Designing a minibinder against Aeropyrum Cas2

A binder for Cas2, the CRISPR-associated endoribonuclease of Aeropyrum, faces a chemically mixed site. Valine, isoleucine and leucine side chains lie on its strands among charged and polar residues, with tryptophans nearby. Covering nonpolar surface is generally favorable, but any polar group stripped of water in the process needs a new partner, and everything has to fit without crowding.

Target sequence: MALRVVVVYDISDDGVRLRVARTLESWGLYRIQRSAFVGRMQRARMRDLARLLEGMIDPGTDTVHIIPLPSHEWERTLVLGTPWGERRVASAALLQG

Starting minibinder, 81 residues: SLKFNFKGMSPKQAAALIAAIVAMAGLEQGESEENVEEIADFFYKKALEQYKNNGEFTIKPSDLEKFGLSFDEFKEFFEEP

In silico complex, binder last:
Amino acid sequence: MALRVVVVYDISDDGVRLRVARTLESWGLYRIQRSAFVGRMQRARMRDLARLLEGMIDPGTDTVHIIPLPSHEWERTLVLGTPWGERRVASAALLQG
Amino acid sequence: SLKFNFKGMSPKQAAALIAAIVAMAGLEQGESEENVEEIADFFYKKALEQYKNNGEFTIKPSDLEKFGLSFDEFKEFFEEP
Repeated sequence: MALRVVVVYDISDDGVRLRVARTLESWGLYRIQRSAFVGRMQRARMRDLARLLEGMIDPGTDTVHIIPLPSHEWERTLVLGTPWGERRVASAALLQG
Repeated sequence: SLKFNFKGMSPKQAAALIAAIVAMAGLEQGESEENVEEIADFFYKKALEQYKNNGEFTIKPSDLEKFGLSFDEFKEFFEEP
């Protein structure tokens, strides 16, 4: 099943950051921000992307989040490197009519 | 309104995520790539400030409607039928 996916990253080395961006583009994701890409992706491909990126980044300084939507999928976010605080993305979507 | 509280993300990463979600919603609602980049930049800056101060960001219907985006369609991104 194809999911809406967001990839956000914080990568220290400029060369690595460029290579990650080019990789995400080659996988069909669209850049929205310097460090954020969006698109649709099969769940199995999310794990493949994570393995590829893990080999490119420095886990001691870099962080990558690969985040599926909708919000009930956020616990299945793939996190690479050193996350800030908690590993998982917690959802607090408060719906008000 | 929708409130976003992302754990495990720096304020910059959380702001980028918010901007990306809004931009993706804009594209799906028919906005051009140029327009969504402007929309994303606006939300990035707003979310970054709020996350640095409070650790969360709130999107109100008026925030999206001023860019011509439907709040109802936006919140469907977070709900599964």

Every structure and every effect on binding described here was computed, not measured. Each design was made from the best design so far and compared with it, and all mutations were in the binder.

1. Ala20Leu/Glu33Gln/Glu37Ser came out far behind the starting design in the prediction. In the binder's first helix, Ala20 had only grazed target Val6, Ile32, Ala36 and Val38, whereas leucine pressed against Val6, Ile32 and Ala36. In the second helix, the new Gln33 hydrogen-bonded to the backbone of target Arg31, and Ser37 brushed target Ile32. However, binder Gly8 and Met9 lost their hold on target His65, perhaps because the larger leucine propped the helix away.

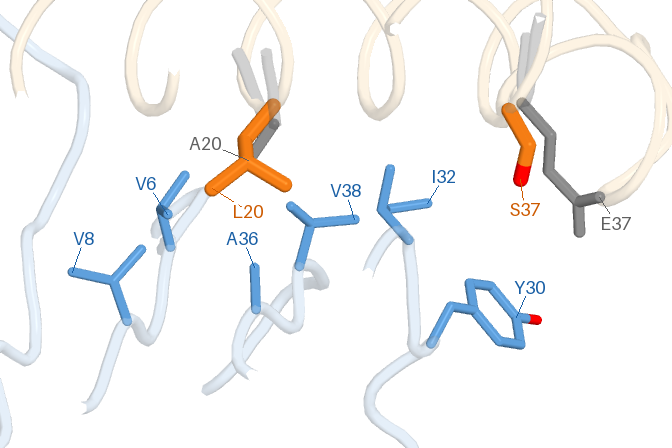
Ala20Leu/Glu37Ser near target Val6, Ile32, Ala36 and Val38, with old side chains in gray, new ones in orange and target residues in blue. Here and below, any dashes link polar atoms that lie close in one sampled model; some don't hold up in repeat predictions, and the text doesn't count them.

2. Phe6Ile/Ala20Phe was predicted to bind far worse. Phe6, on the binder's first strand, had rested against target Trp74 and Val89, so the design removed a ring there while adding one to the first helix. No reliable complex emerged, and this pair alone could not show which change mattered.

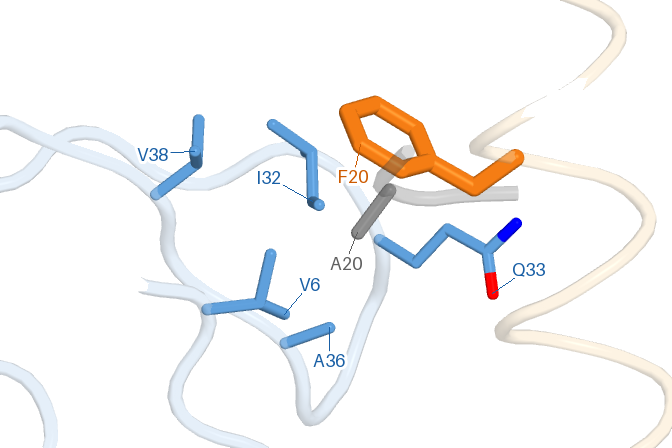
Ala20Phe with target Val6, Ile32, Gln33, Ala36 and Val38.

3. Lys3Ala/Ile21Arg scored far below the starting design and could not be placed with confidence. Binder Lys3 had paired with target Ala93 through its backbone, which alanine can also do. Binder Ile21 had covered target Leu69, so putting a charge into that nonpolar contact was the likelier cause, though it was not tested separately.

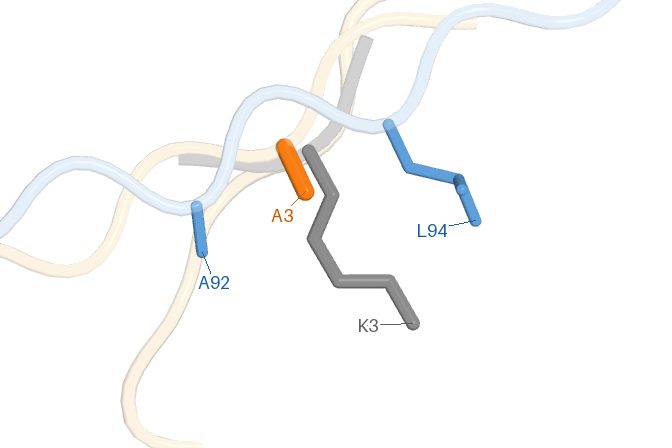
Lys3Ala in an overlay with target Ala92 and Leu94.

4. Ala20Phe by itself underperformed badly in silico, giving no dependable binding geometry. This mutation was thus enough to produce a loss like that of design 2. Since even alanine's methyl group reached target Val6, Ile32, Ala36 and Val38, there was probably no room for a ring, however suitable its hydrophobic character.

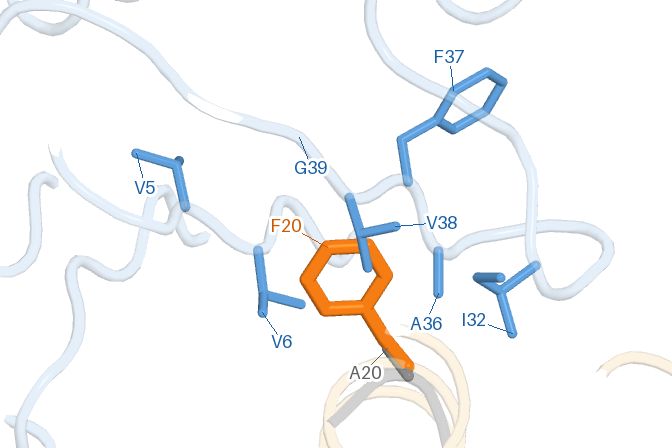
Ala20Phe in an overlay with target Val6, Ile32, Ala36 and Val38.

5. Ser10Asn came out ahead in the prediction and became the best design so far. In the loop before the binder's first helix, serine had merely brushed target Trp84. Asparagine, whose amide can donate a hydrogen bond farther from the backbone, bonded to target Asp10. That gain apparently outweighed a lost backbone bond from binder Ala40 to target Gln33.

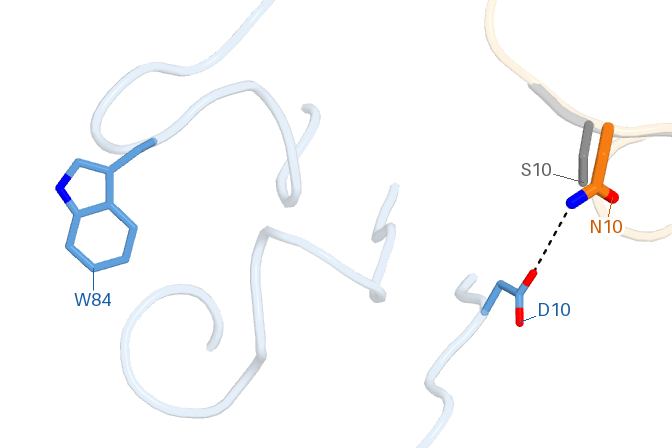
Ser10Asn beside target Asp10 and Trp84.

6. Ala16Val/Ala20Gly/Tyr44Arg was computed to be strongly unfavorable. Binder Ala20 had by now settled against target Ile32, while binder Ala16 and Tyr44 made glancing contacts. None of the replacements kept a steady contact, and the binder shifted, pulling its Leu2 and Lys3 off target Leu94 and Leu95. Glycine and valine both suit helices less well than alanine, which may have contributed.

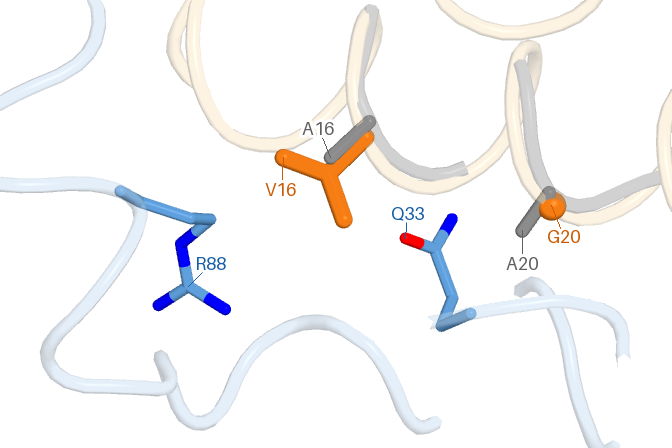
Ala16Val/Ala20Gly in an overlay with target Gln33 and Arg88.

7. Leu2Phe/Lys7Val scored far below the best design so far. On the binder's first strand, phenylalanine kept leucine's contact with target Leu94 and reached Gln96 too, while position 7 remained only lightly engaged. Farther away, binder Ile21 left target Leu69 and binder Leu27 left target Tyr30, but other contacts formed. These exchanges did not readily explain so large a drop.

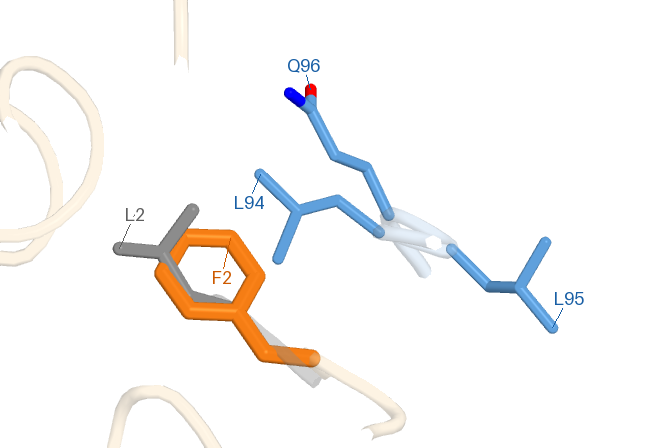
Leu2Phe alongside target Leu94, Leu95 and Gln96.

8. Lys7Ala/Ala16Asp/Phe78Leu was predicted to bind better, and all three mutations were carried forward with Ser10Asn. Binder Ala7 paired backbone to backbone with target Ser91, which lysine had only skimmed. Binder Asp16 lay against target Gln33, where alanine had made little contact with anything. In the binder's fourth helix, Leu78 gave up the ring's contact with target Trp74 but kept those with Ser71 and Leu94. Better strand pairing may have helped, although no single mutation could be credited.

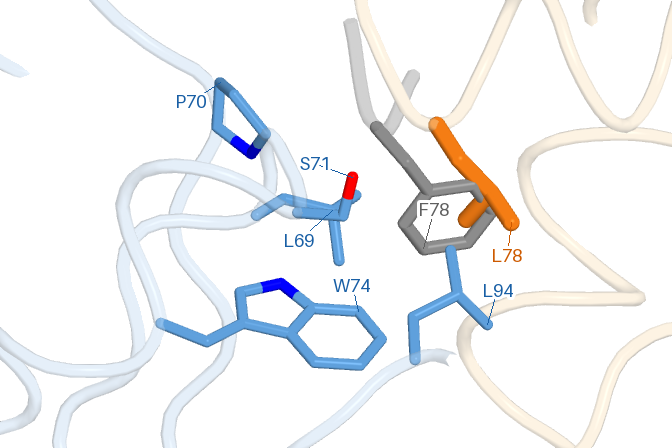
Phe78Leu among target Leu69, Pro70, Ser71, Trp74 and Leu94.

9. With Phe4His, the binder underperformed in silico. The phenylalanine, on the first strand, had nestled against target Trp74 and Leu94, whereas histidine found no lasting contact. Backbone bonds from binder Ser1 and Ala7 to target Gly97 and Ser91 also disappeared. A smaller, more polar ring probably anchored the strand less well on this nonpolar patch.

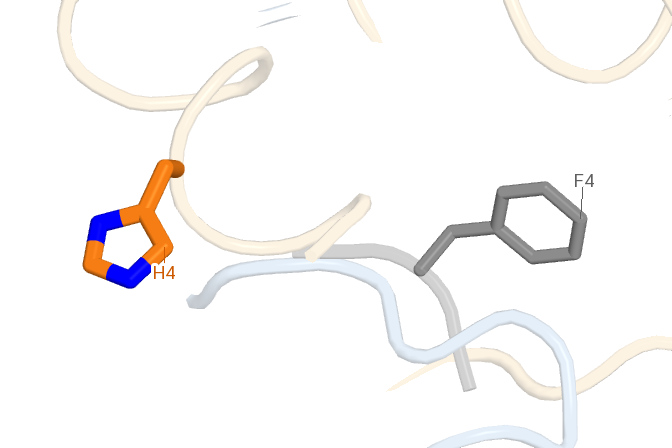
Phe4His, with the old and new side chains overlaid.

10. Lys3Arg scored level with the best design so far and was not kept. Both residues paired with the backbone of target Leu95 and leaned against it, as might be expected of two long, positively charged side chains. A hydrogen bond from binder Glu79 to target Ser71 was lost at no evident cost.

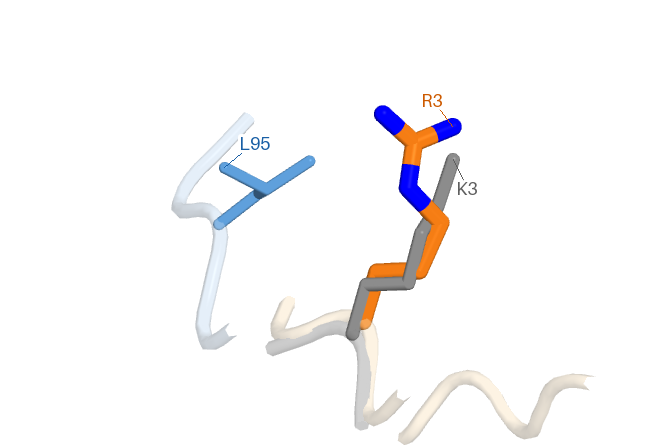
Lys3Arg next to target Leu95.

11. Phe4Met/Gly8Ser/Glu80Asp came out behind in the prediction. Methionine retained target Trp74 but let go of Leu94, and binder Ala7 no longer paired with target Ser91. In the binder's loop, Ser8 added hydrogen bonding to target His65, while position 80 stayed marginal. Weaker anchoring of the strand may have outweighed the polar gain.

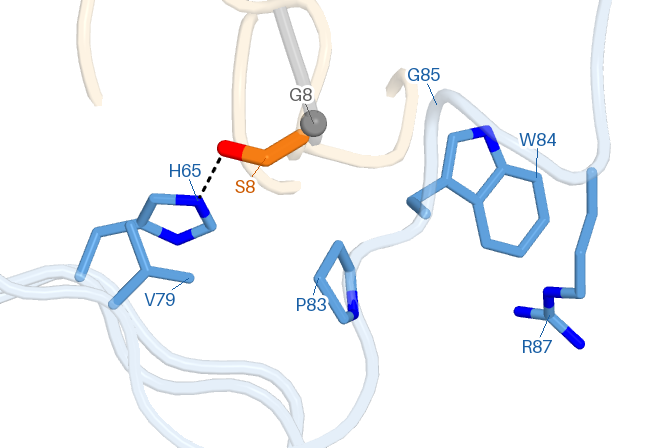
Gly8Ser near target His65, Pro83 and Trp84.

12. Phe6Val/Asp16Ala was computed to be unfavorable. Binder Phe6 had sat against target Trp74 and Ala92, but the shorter valine only grazed target Ala90 and Ser91. Returning binder position 16 to alanine loosened its contact with target Gln33, although binder Ala40 and Tyr44 took up contact there. Either loss of packing could have been responsible.

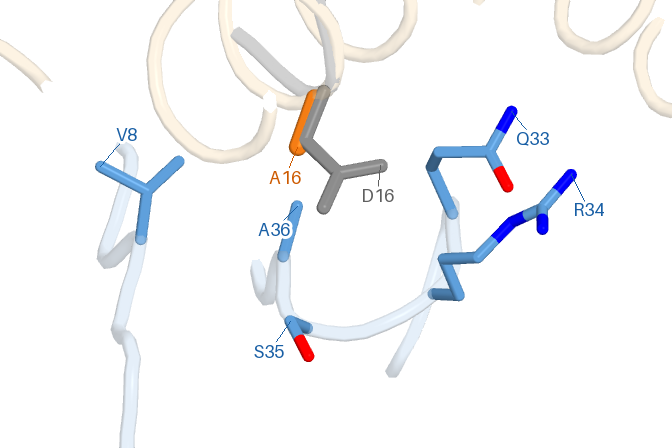
Asp16Ala with target Val8, Gln33, Ser35 and Ala36.

13. Asn10Trp was predicted to bind far worse, and no trustworthy complex was obtained. Asparagine had bonded to target Asp10 while resting on target Trp84. The bulky indole probably could not fit this loop position in the same way. Together with design 5, this suggested a preference for a compact polar group with more reach than serine.

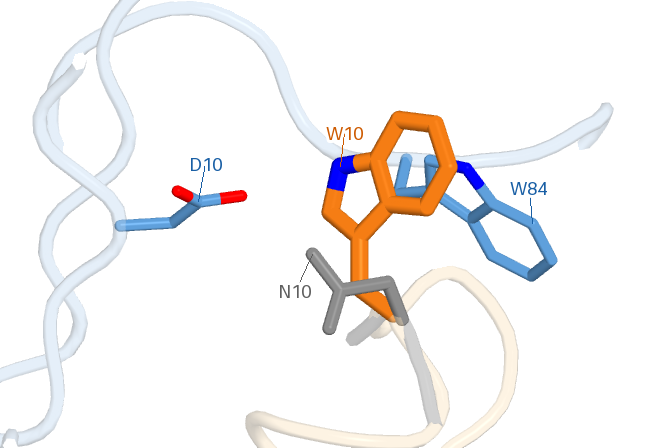
Asn10Trp in an overlay with target Asp10 and Trp84.

14. Glu28Lys/Leu78Ala fell far behind in the prediction. Glu28, in the binder's first helix, had formed a salt bridge with target Arg4; lysine, carrying the same charge as arginine, found no stable partner. Binder Ala78 still paired with the backbone of target Ser71 but lacked leucine's contact with target Leu94. Both charge reversal and lost packing were plausible causes.

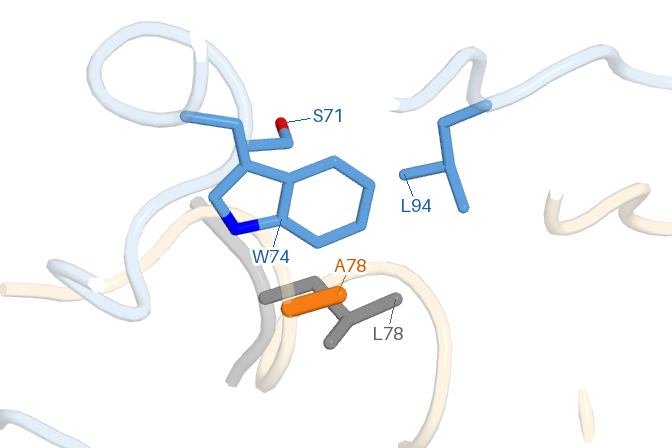
Leu78Ala beside target Ser71, Trp74 and Leu94.

15. Leu27Gln/Glu28Gln/Glu79Leu scored far below the best design so far, leaving the binder's placement uncertain. Binder Leu27 had hardly reached target Tyr30, whereas binder Glu28 had paired with target Arg4, and binder Glu79 had hydrogen-bonded to target Ser71. That last bond had seemed dispensable in design 10, so suspicion fell more on the salt bridge, without proof.

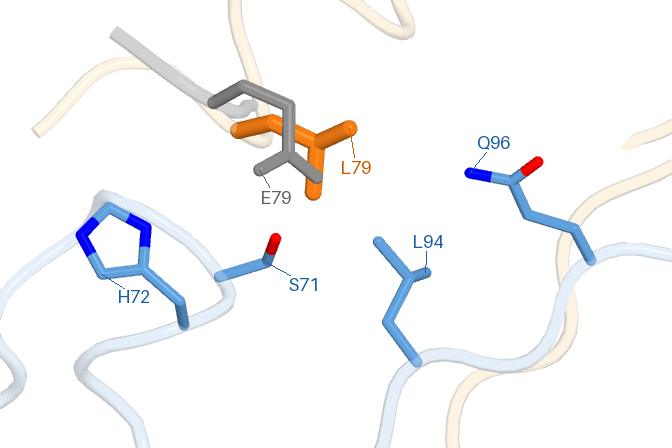
Glu79Leu in an overlay with target Ser71, His72, Leu94 and Gln96.

16. Lys3Ser/Phe77Ile underperformed in silico. Serine still touched target Leu95 but lost the backbone pairing with it, and binder Ser1 came away from target Gly97. In the fourth helix, isoleucine kept phenylalanine's partners, target Arg4 and Leu69. The contacts pointed to a frayed first strand, although the smaller side chain at binder position 77 may also have mattered.

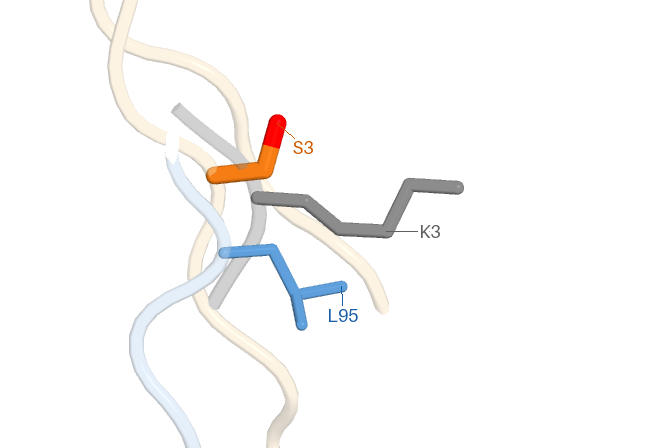
Lys3Ser next to target Leu95.

17. For Phe4Arg, the prediction was worse binding. Arginine still lay against target Trp74 and Leu94, and it added hydrogen bonds to target Ser71 and the backbones of Leu69 and Ala92. Yet the strand rearranged, and binder Ser1, Leu2 and Lys3 lost contacts with target Gly97, Gln96 and Leu95. The new bonds may not have repaid that disruption and the cost of partly burying a charge.

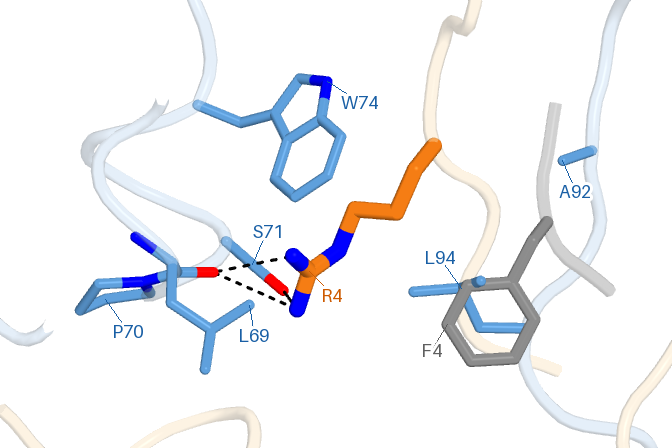
Phe4Arg in an overlay with target Leu69, Ser71, Trp74, Ala92 and Leu94.

18. Leu17Arg was computed to be highly unfavorable and yielded no convincing bound arrangement. From the binder's first helix, leucine had fitted against target Val6, Val8 and Ile67. Those side chains offer a charged group nothing in exchange for its water, which probably explained the result.

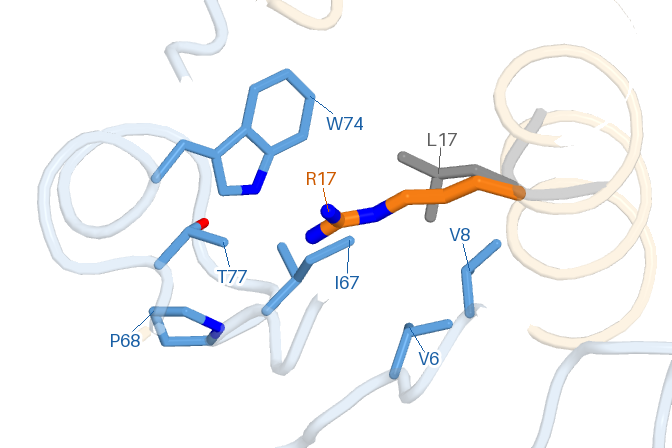
Leu17Arg in an overlay with target Val6, Val8, Ile67 and Trp74.

19. Asn5Val/Gln13Met outperformed the best design so far in silico and was kept. Valine, a good strand former, preserved the backbone pairing with target Ala93. In the first helix, glutamine had touched target Val8 and Asp10, and the flexible, nonpolar methionine extended this to Tyr9, Thr63 and His65. Binder Met9 gained contact with target Val8 as binder Leu17 lost it. Broader packing, a steadier strand or both could have produced the gain.

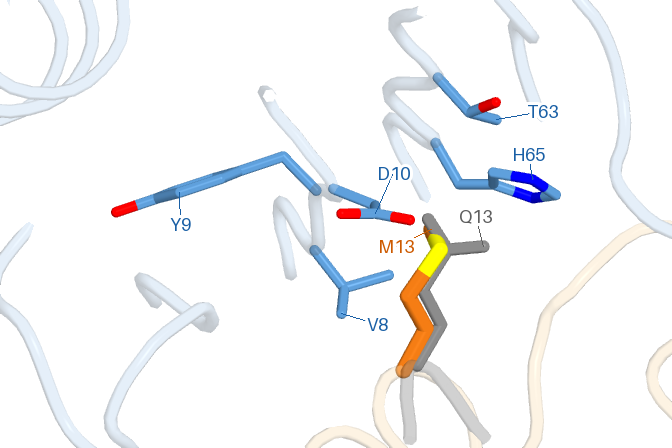
Gln13Met among target Val8, Tyr9, Asp10, Thr63 and His65.

The best design overall was design 19, which carried Asn5Val/Lys7Ala/Ser10Asn/Gln13Met/Ala16Asp/Phe78Leu and was predicted to bind far better than the start, with a confidently modelled interface.

Final sequence: SLKFVFAGMNPKMAADLIAAIVAMAGLEQGESEENVEEIADFFYKKALEQYKNNGEFTIKPSDLEKFGLSFDEFKEFLEEP

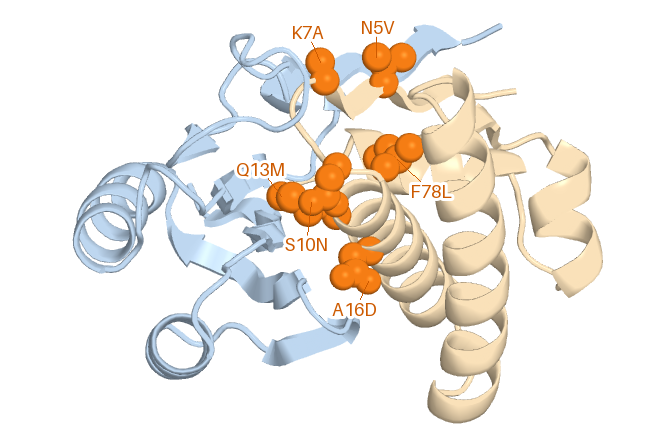
The whole final complex, with the target in pale blue, the binder in pale orange and side chains that differ from the start as orange spheres.

Against this target, the predictions favored a binder strand whose backbone paired along target Ser91 to Gly97, with phenylalanines at binder positions 4 and 6 against target Trp74. Histidine and arginine were each poorer at position 4, whereas position 3 accepted lysine or arginine. In the following loop, asparagine was preferred at position 10 as a partner for target Asp10, the only gain traced to a single mutation.

The binder's first helix fared best with a closely fitted nonpolar face of Met13, Leu17, Ile21 and Met24 over target Val6, Val8, Val38, Ile67 and Leu69, and a small alanine at binder position 20. Binder Asp16 met target Gln33 and Ser35, binder Glu28 complemented target Arg4, and binder Phe77 and Leu78 held target Leu69 and Ser71. Of these, only positions 17 and 20 were mutated alone, so the other preferences were less certain.

The predictions argued against large rings at binder positions 10 and 20, arginine in the nonpolar contacts at 4, 17 and probably 21, and, tentatively, removing the acid at 28. They favored added contacts that left the strand pairing and the fit of the helix intact.